The target is an acetyltransferase (GNAT) family protein from Chitinimonas: MQEQIQRIQPDQADVLRTLRLQGLEDAPEAFGRRYEEIAARPNRYWAEHVQHYATSQDSATFVLYRNSKPVGMAGAYLEGGRRDHAYICNMWVDPAFRRGGAGARLVDTANRWLAEQGVERINAWVVESNAPALSFYENLGFVREEHKRLMPGNPEVEEVLMVFDTALL

The starting design was a 64-residue minibinder: PDVKFFERLLKFVKKKNLASFTEFQELASYLVKNRPELSTEEIIKILKEDIPEMKEAIEEFLKR

Co-folded model of the target and the binder:
């Protein structure tokens, strides 16, 4: 089984949409239960966002492939273009392909891309009650901080900040 | 487009803690930077059409 991780390309709007919807269907609480909102987005939205994620210095999406099939993704971005406000987001791998550390390699790819942008700290908001996700990020070298927030659009859910120091790369 | 107008819009909308804020910020920033031929009003229209769940927050800002 051949694995590749590559930055999304400008002609892959359908891949972006499919992976986003698959993640929302599989783990709705991790992604704010937003399936219907995301499914309703017009084709222009996907074309605009895939162009941005494929080419921008401020935002990227990386796609995990197995035998040329897209089966996972991770996003990385600089909020407001600021290198001190860098985030991992939309991390998802199809359950059938989670064995063997594919999620770790996706996050490592995103971390290295952010480090190339001059980032020193990489943030991830993780649902506080999601022990498997917290352990996953901790095993990668993320440290749980005391910062918490209410999940955007879902004020009954708390998220904790996990932070990675790019010096570890 | 009016760059400072969009900076104020994004600051206002961020306070709403809405699920689509990051996608909204990314689209607004992309359009302002890469579509200089578009007016402020045209970008607002695109934002409302492409991320319809943000329409109410945009309209609330416009009433200010």

All structures here were modeled, and the effects on binding are predictions that no experiment has tested.

## Round 1: D50->K and E53->Y

The starting design served as the first template, the best design so far. Its D50, in helix 3, packed against target P42, R44 and Y45 and formed a salt bridge with R44, close to the like-charged E48. Its E53, in helix 4, paired with target R41 and lay against E37.

With D50->K and E53->Y, the model judged binding much less likely, and the template was kept. The variant had no reliable pose. Lysine may have repelled target R44 where aspartate had attracted it, but this round could not separate the two mutations.

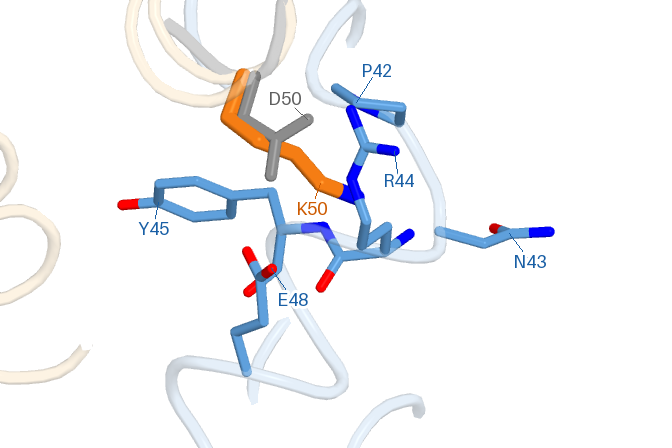
D50->K near target P42, R44, Y45 and E48, overlaid on the template's pose, with the old side chain gray, the new one orange and target residues blue. These views use one predicted model apiece and draw its polar contacts as dashes; the text follows the consensus of the predictions, so the two can differ.

## Round 2: T22->L

The mutation T22->L replaced a helix 2 residue that rested against target Y77. The variant was far less likely to bind, by the model, and was dropped. It could not be placed on the target with confidence, so no contacts explained why leucine fared so poorly.

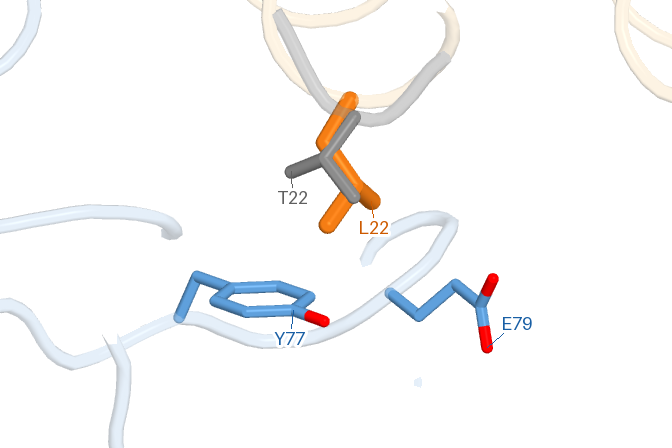
T22->L beside target Y77 and E79.

## Round 3: N17->D and E26->L

Binder N17, in the loop after helix 1, packed against target P152 and hydrogen-bonded to the backbones of L150 and G153. Binder E26, in helix 2, lay against target H52 and Y53 and hydrogen-bonded to Y53 and S59.

Together, N17->D and E26->L made predicted binding less likely, and neither was kept. D17 retained only the backbone bond to target G153, while L26 merely grazed the former partners of E26. Lost hydrogen bonds at either site could have been responsible.

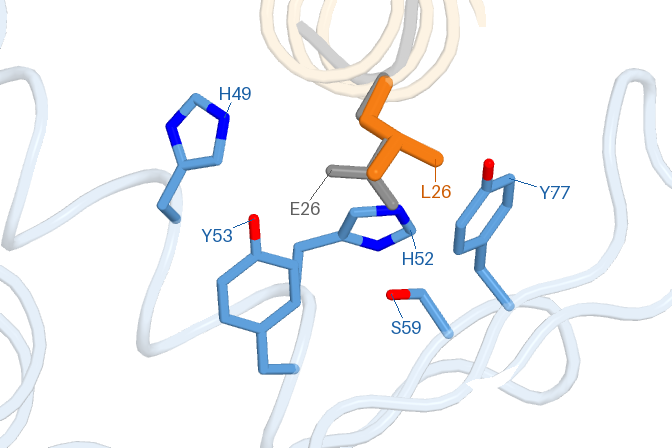
E26->L with target H49, H52, Y53, S59 and Y77.

## Round 4: K14->Q

K14->Q removed a charge from helix 1, where the lysine formed a salt bridge with target E79. The modeled likelihood of binding hardly moved, and the template stayed. Q14 made no lasting target contact, so the bridge had probably contributed little, as is common when water competes for exposed charges.

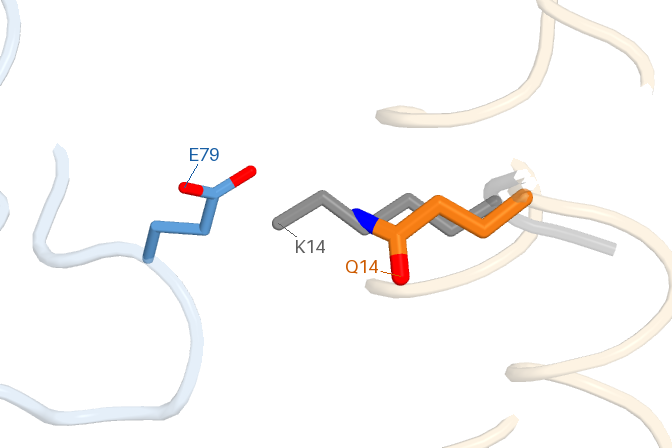
K14->Q and target E79.

## Round 5: N17->L and A19->Y

N17->L and A19->Y altered the same binder loop. N17 had engaged target L150, P152 and G153, and A19 had touched target R34.

The model found this pair much less likely to bind, and it was discarded. Y19 packed against target R34, P152 and G153, but L17 only brushed the target, and binder E23 lost its salt bridge to R41. The ring's extra packing apparently did not repay the lost polar contacts, though neither mutation was tested alone.

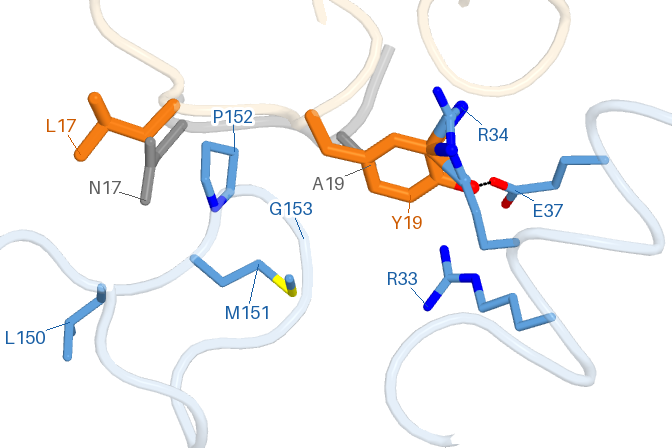
A19->Y and N17->L among target R33, R34, E37 and L150 to G153.

## Round 6: Y30->Q

Y30, in helix 2, lay against target H52 before the mutation Y30->Q. Binding became far less likely in the model, so the template was unchanged. No dependable pose emerged. A flexible, polar glutamine may have been a poor substitute for the broad nonpolar surface that tyrosine offered the histidine.

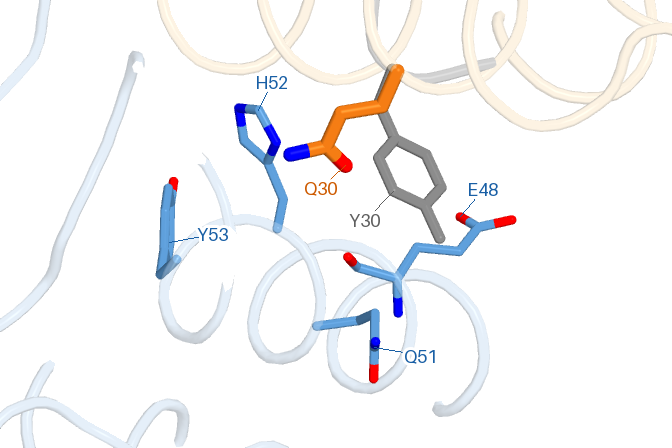
Y30->Q, overlaid on the template's pose, with target E48, Q51, H52 and Y53.

## Round 7: N34->Q

N34->Q lengthened a side chain in binder helix 2 that had no persistent contact with the target. By the model, the variant was more likely to bind, and it became the template.

Q34 made no persistent contact either, but neighboring binder K33 gained a salt bridge with target D58. Any benefit was presumably indirect, perhaps through glutamine's greater preference for helices.

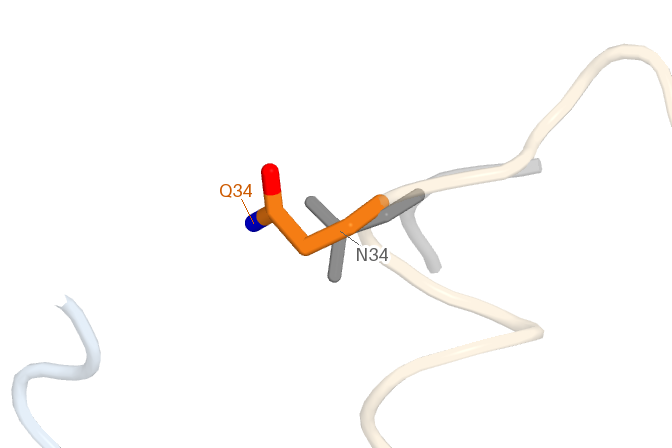
N34->Q, with no target residue near enough to be drawn.

## Round 8: E23->D and Y30->I

E23->D and Y30->I both fell in helix 2. In this template, E23 formed salt bridges with target R20 and R34, packed against and hydrogen-bonded to Y45, and made a backbone hydrogen bond to H49. Y30 touched target E48, Q51 and H52.

The predicted chance of binding rose, and both mutations were carried forward. D23 paired with target R34 and R41, and I30 packed against target E48, H49 and H52. Binder S20 and E26 gained contacts, while K14 and N17 lost some, suggesting that the binder had settled differently. Isoleucine plausibly supplied the nonpolar surface that glutamine had lacked, but the credit belonged to the pair.

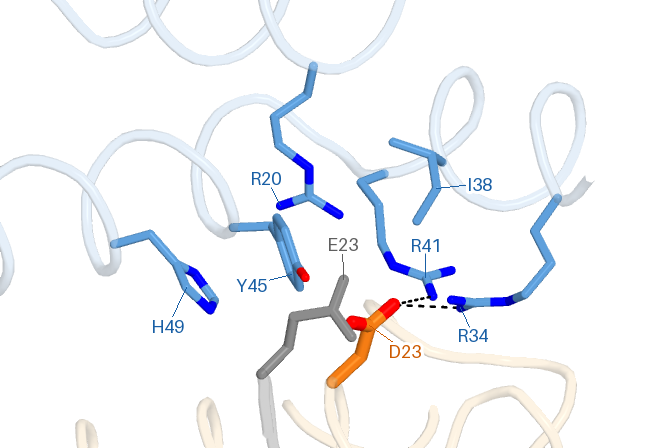
E23->D with target R20, R34, I38, R41, Y45 and H49.

## Round 9: L27->Y

L27->Y placed a ring in the middle of helix 2, where leucine had packed against target Y45 and H49. This design was more likely to bind, according to the model, and took over as the template.

Y27 kept both contacts and added target E48. Nearby, binder D23 exchanged target R34 for R33 as a salt-bridge partner. The flat ring probably covered this face of the target helix more fully than leucine had.

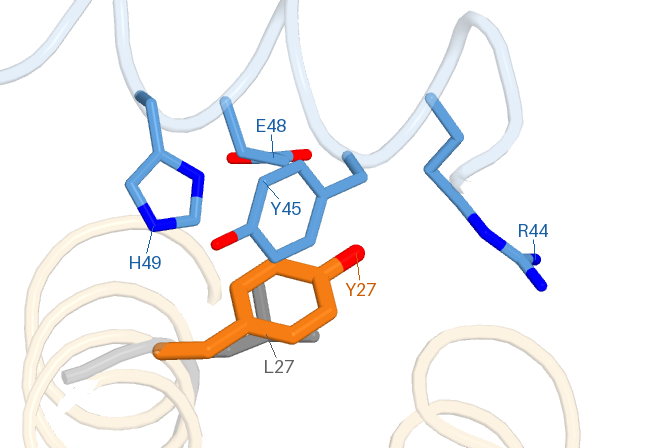
L27->Y against target R44, Y45, E48 and H49.

## Round 10: A19->M and Y27->Q

A19, in the binder loop, only skimmed target G32, R33 and P152 to N154, while Y27 packed against target Y45, E48 and H49. After A19->M and Y27->Q, the model rated binding less likely, and the template stood.

M19 packed against target G32, R33, R34 and G153, and Q27 hydrogen-bonded to target E48 and H49 while still touching Y45. However, binder L31 and Q34 lost contacts with E48. New hydrogen bonds may have been a poor trade for the ring, although methionine could also have been the cause.

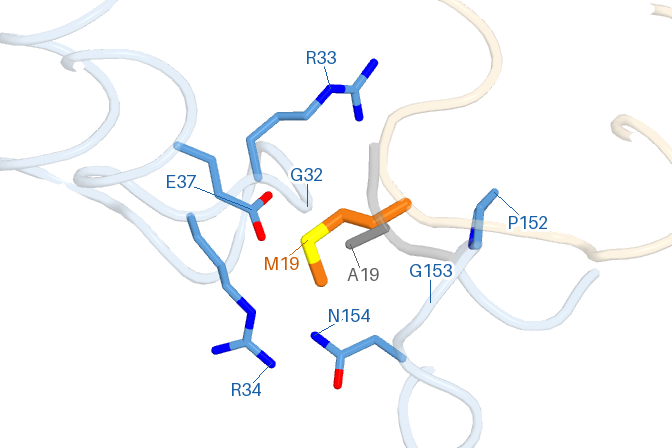
A19->M beside target G32, R33, R34, E37 and P152 to N154.

## Round 11: Q34->N

Q34->N restored the original residue. By now, binder Q34 hydrogen-bonded to target E48 and H52 and packed against Q51 and H52. The variant was about as likely to bind in the model, so Q34 stayed.

N34 held only a hydrogen bond to target H52. Glutamine's earlier advantage thus seemed to depend on the surrounding design, and its added contacts appeared dispensable.

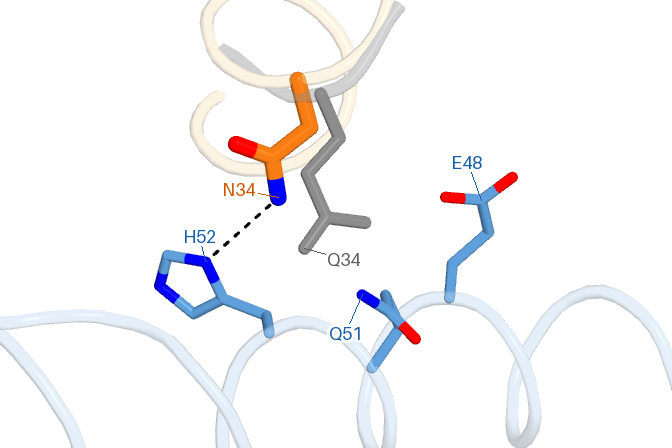
Q34->N with target E48, Q51 and H52.

## Round 12: K33->R

Binder K33, in helix 2, formed a salt bridge with target D58. K33->R left the predicted chance of binding essentially unchanged and was not adopted. The arginine preserved the bridge and added a hydrogen bond to target S56, suggesting that either positive side chain could serve here.

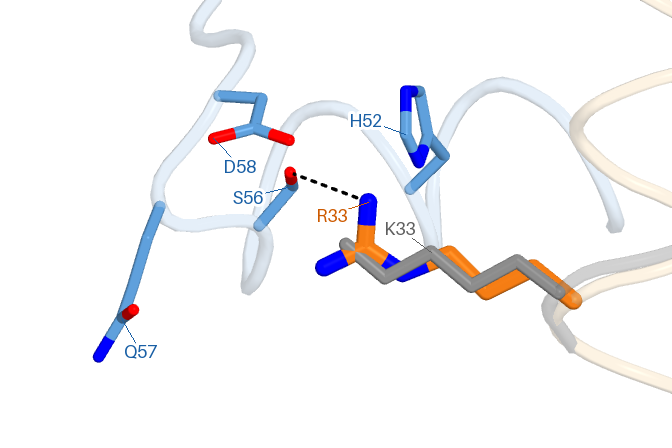
Binder K33->R near target H52, S56, Q57 and D58.

## Round 13: Q34->T

Q34->T put a short, branched side chain where glutamine had reached target E48, Q51 and H52. The model saw little difference in the likelihood of binding, and the template remained.

T34 scarcely reached target E48, and binder I30 and R35 stopped packing against that residue, while N17 and E26 gained contacts elsewhere. Small adjustments seemed able to absorb losses at this end of helix 2.

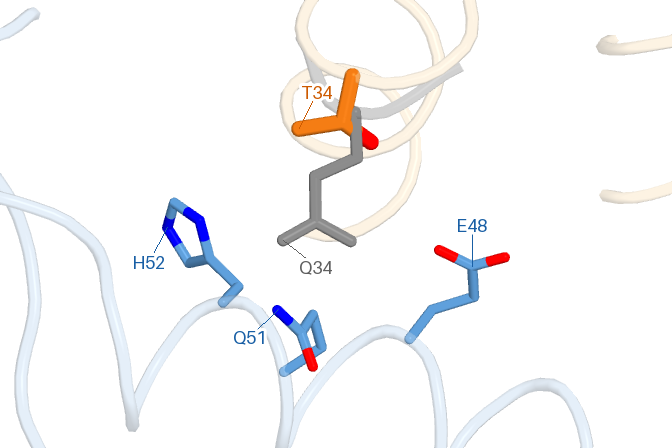
Q34->T with target E48, Q51 and H52.

## Round 14: Y27->F

Y27->F removed the hydroxyl from the binder ring that lay against target Y45, E48 and H49. Binding was predicted to be about equally likely, and Y27 was retained. F27 packed against the same three residues. This single mutation pointed to the ring, rather than the hydroxyl, as the useful part of tyrosine.

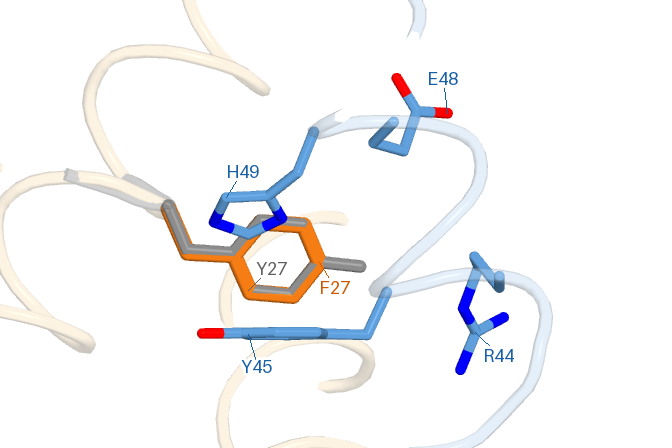
Y27->F against target R44, Y45, E48 and H49.

## Round 15: Q34->E and E53->Y

Q34->E added a charge where glutamine had contacted target E48, Q51 and H52. E53->Y removed one from helix 4, where glutamate paired with target R41 but sat beside the like-charged E37.

The modeled chance of binding held roughly level, and neither mutation was kept. Binder E34 hydrogen-bonded to target H52, and binder Y53 packed against target R34 and E37. Relief from repulsion may have offset the lost bridge. Tolerance of E53->Y here also cast suspicion on D50->K in round 1, although the template and accompanying mutation differed.

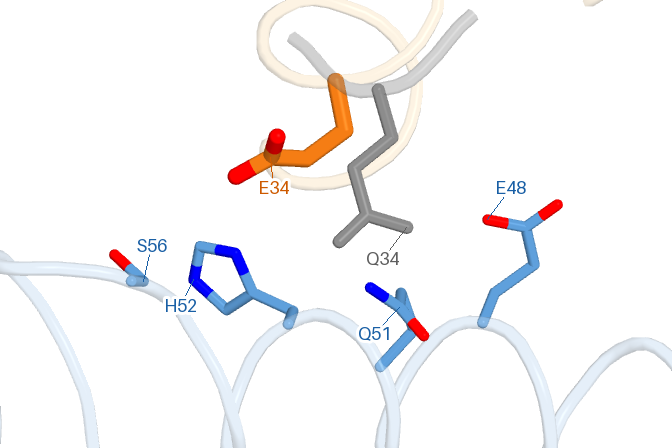
Q34->E near target E48, Q51, H52 and S56.

## Round 16: N17->D and R35->F

Binder N17 hydrogen-bonded to the backbone of target G153. Binder R35, in the loop after helix 2, packed against target E48 and formed a salt bridge with it.

N17->D with R35->F was much less likely to bind, by the model, and was set aside. No convincing pose was found. Phenylalanine could not pair with a glutamate, and aspartate could not donate a side-chain hydrogen bond as asparagine could, so either loss might have mattered.

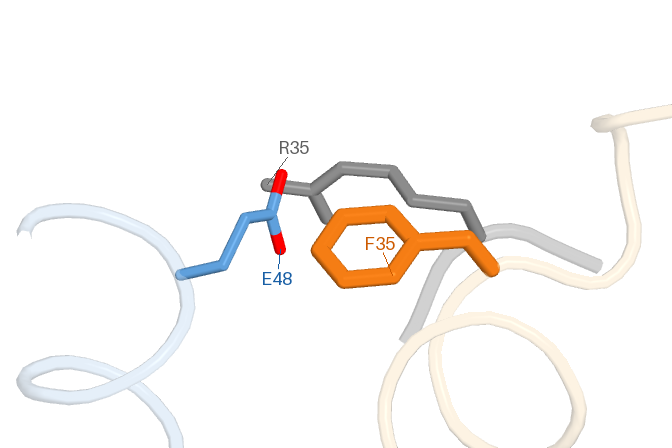
R35->F and target E48, with the variant overlaid on the template's pose.

## Round 17: T22->R

T22->R returned to a helix 2 position that now made only glancing contact with target R33 and P152. Predicted binding was neither clearly more nor less likely, and T22 stayed.

R22 packed against target Y77 and hydrogen-bonded to it. Size alone therefore seemed unlikely to explain the result with leucine. The site may have preferred a polar group, though the two rounds used different templates.

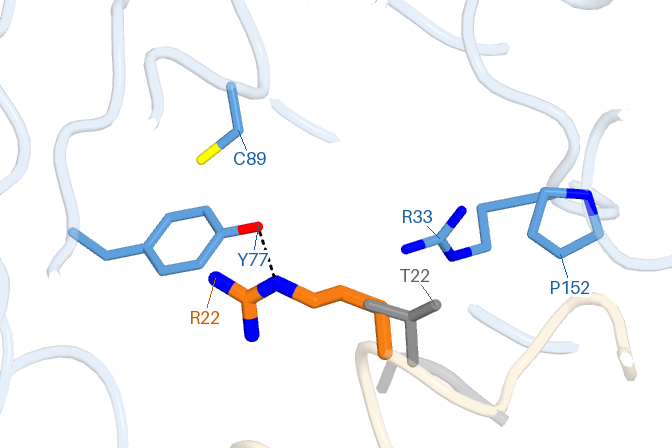
T22->R with target R33, Y77, C89 and P152.

## Round 18: D50->M and I51->R

Binder D50 packed against target P42 and paired with R44, while I51, in the following loop, lay against target R41 and Y45. With D50->M and I51->R, the model made binding far less likely, and the template was retained.

The variant had no trustworthy pose. It had lost an acid and gained a positive charge beside two target arginines, so repulsion was a plausible cause, as was the loss of isoleucine's packing.

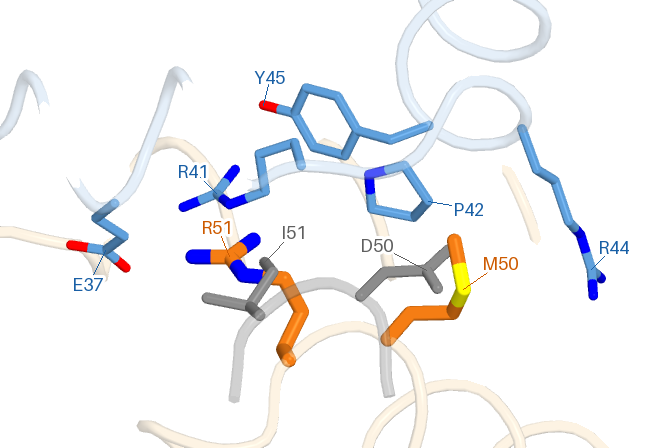
D50->M and I51->R with target E37, R41, P42, R44 and Y45.

## The resulting design

The best design came from round 9 and carried E23->D, L27->Y, Y30->I and N34->Q. By the model, it was far more likely to bind than the starting design, and its interface was predicted with confidence.

Its sequence was: PDVKFFERLLKFVKKKNLASFTDFQEYASILVKQRPELSTEEIIKILKEDIPEMKEAIEEFLKR

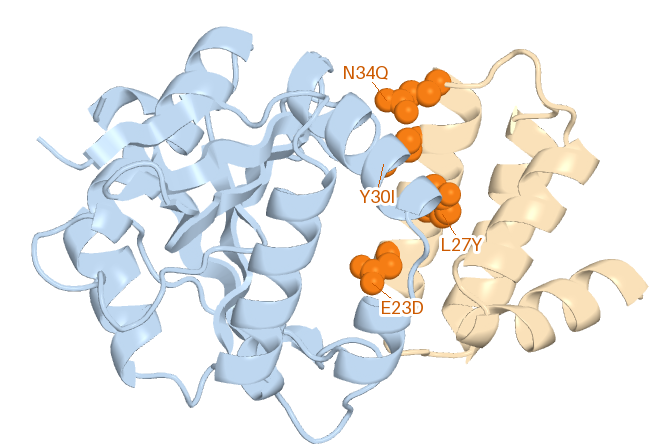
The final complex, with the target pale blue, the binder pale orange and side chains that differ from the start as orange spheres.

## What the target favored

The predictions favored binder helix 2 lying along target Y45, E48, H49 and H52, with an aromatic ring at binder position 27 and a nonpolar surface at 30, supported by L31. Tyrosine and phenylalanine served equally at 27, while glutamine fared poorly alone at 30 and in a pair at 27.

Around this patch, the favored designs matched the target's charges. Binder D23 and E53 paired with target R41, D23 also with target R33, and binder E49 and D50 with target R44. Binder K33 and R35 met target D58 and E48. Binder N17 and E26 hydrogen-bonded to target G153 and Y53, and binder I51 packed against target R41 and Y45.

The model tolerated changes at binder positions 14, 34 and 53, and arginine at 22 or 33. It argued against leucine at 22 and, from paired mutations only, against replacing N17, E26, R35 or D50, enlarging A19, or putting a positive charge at 50 or 51 beside the target's arginines.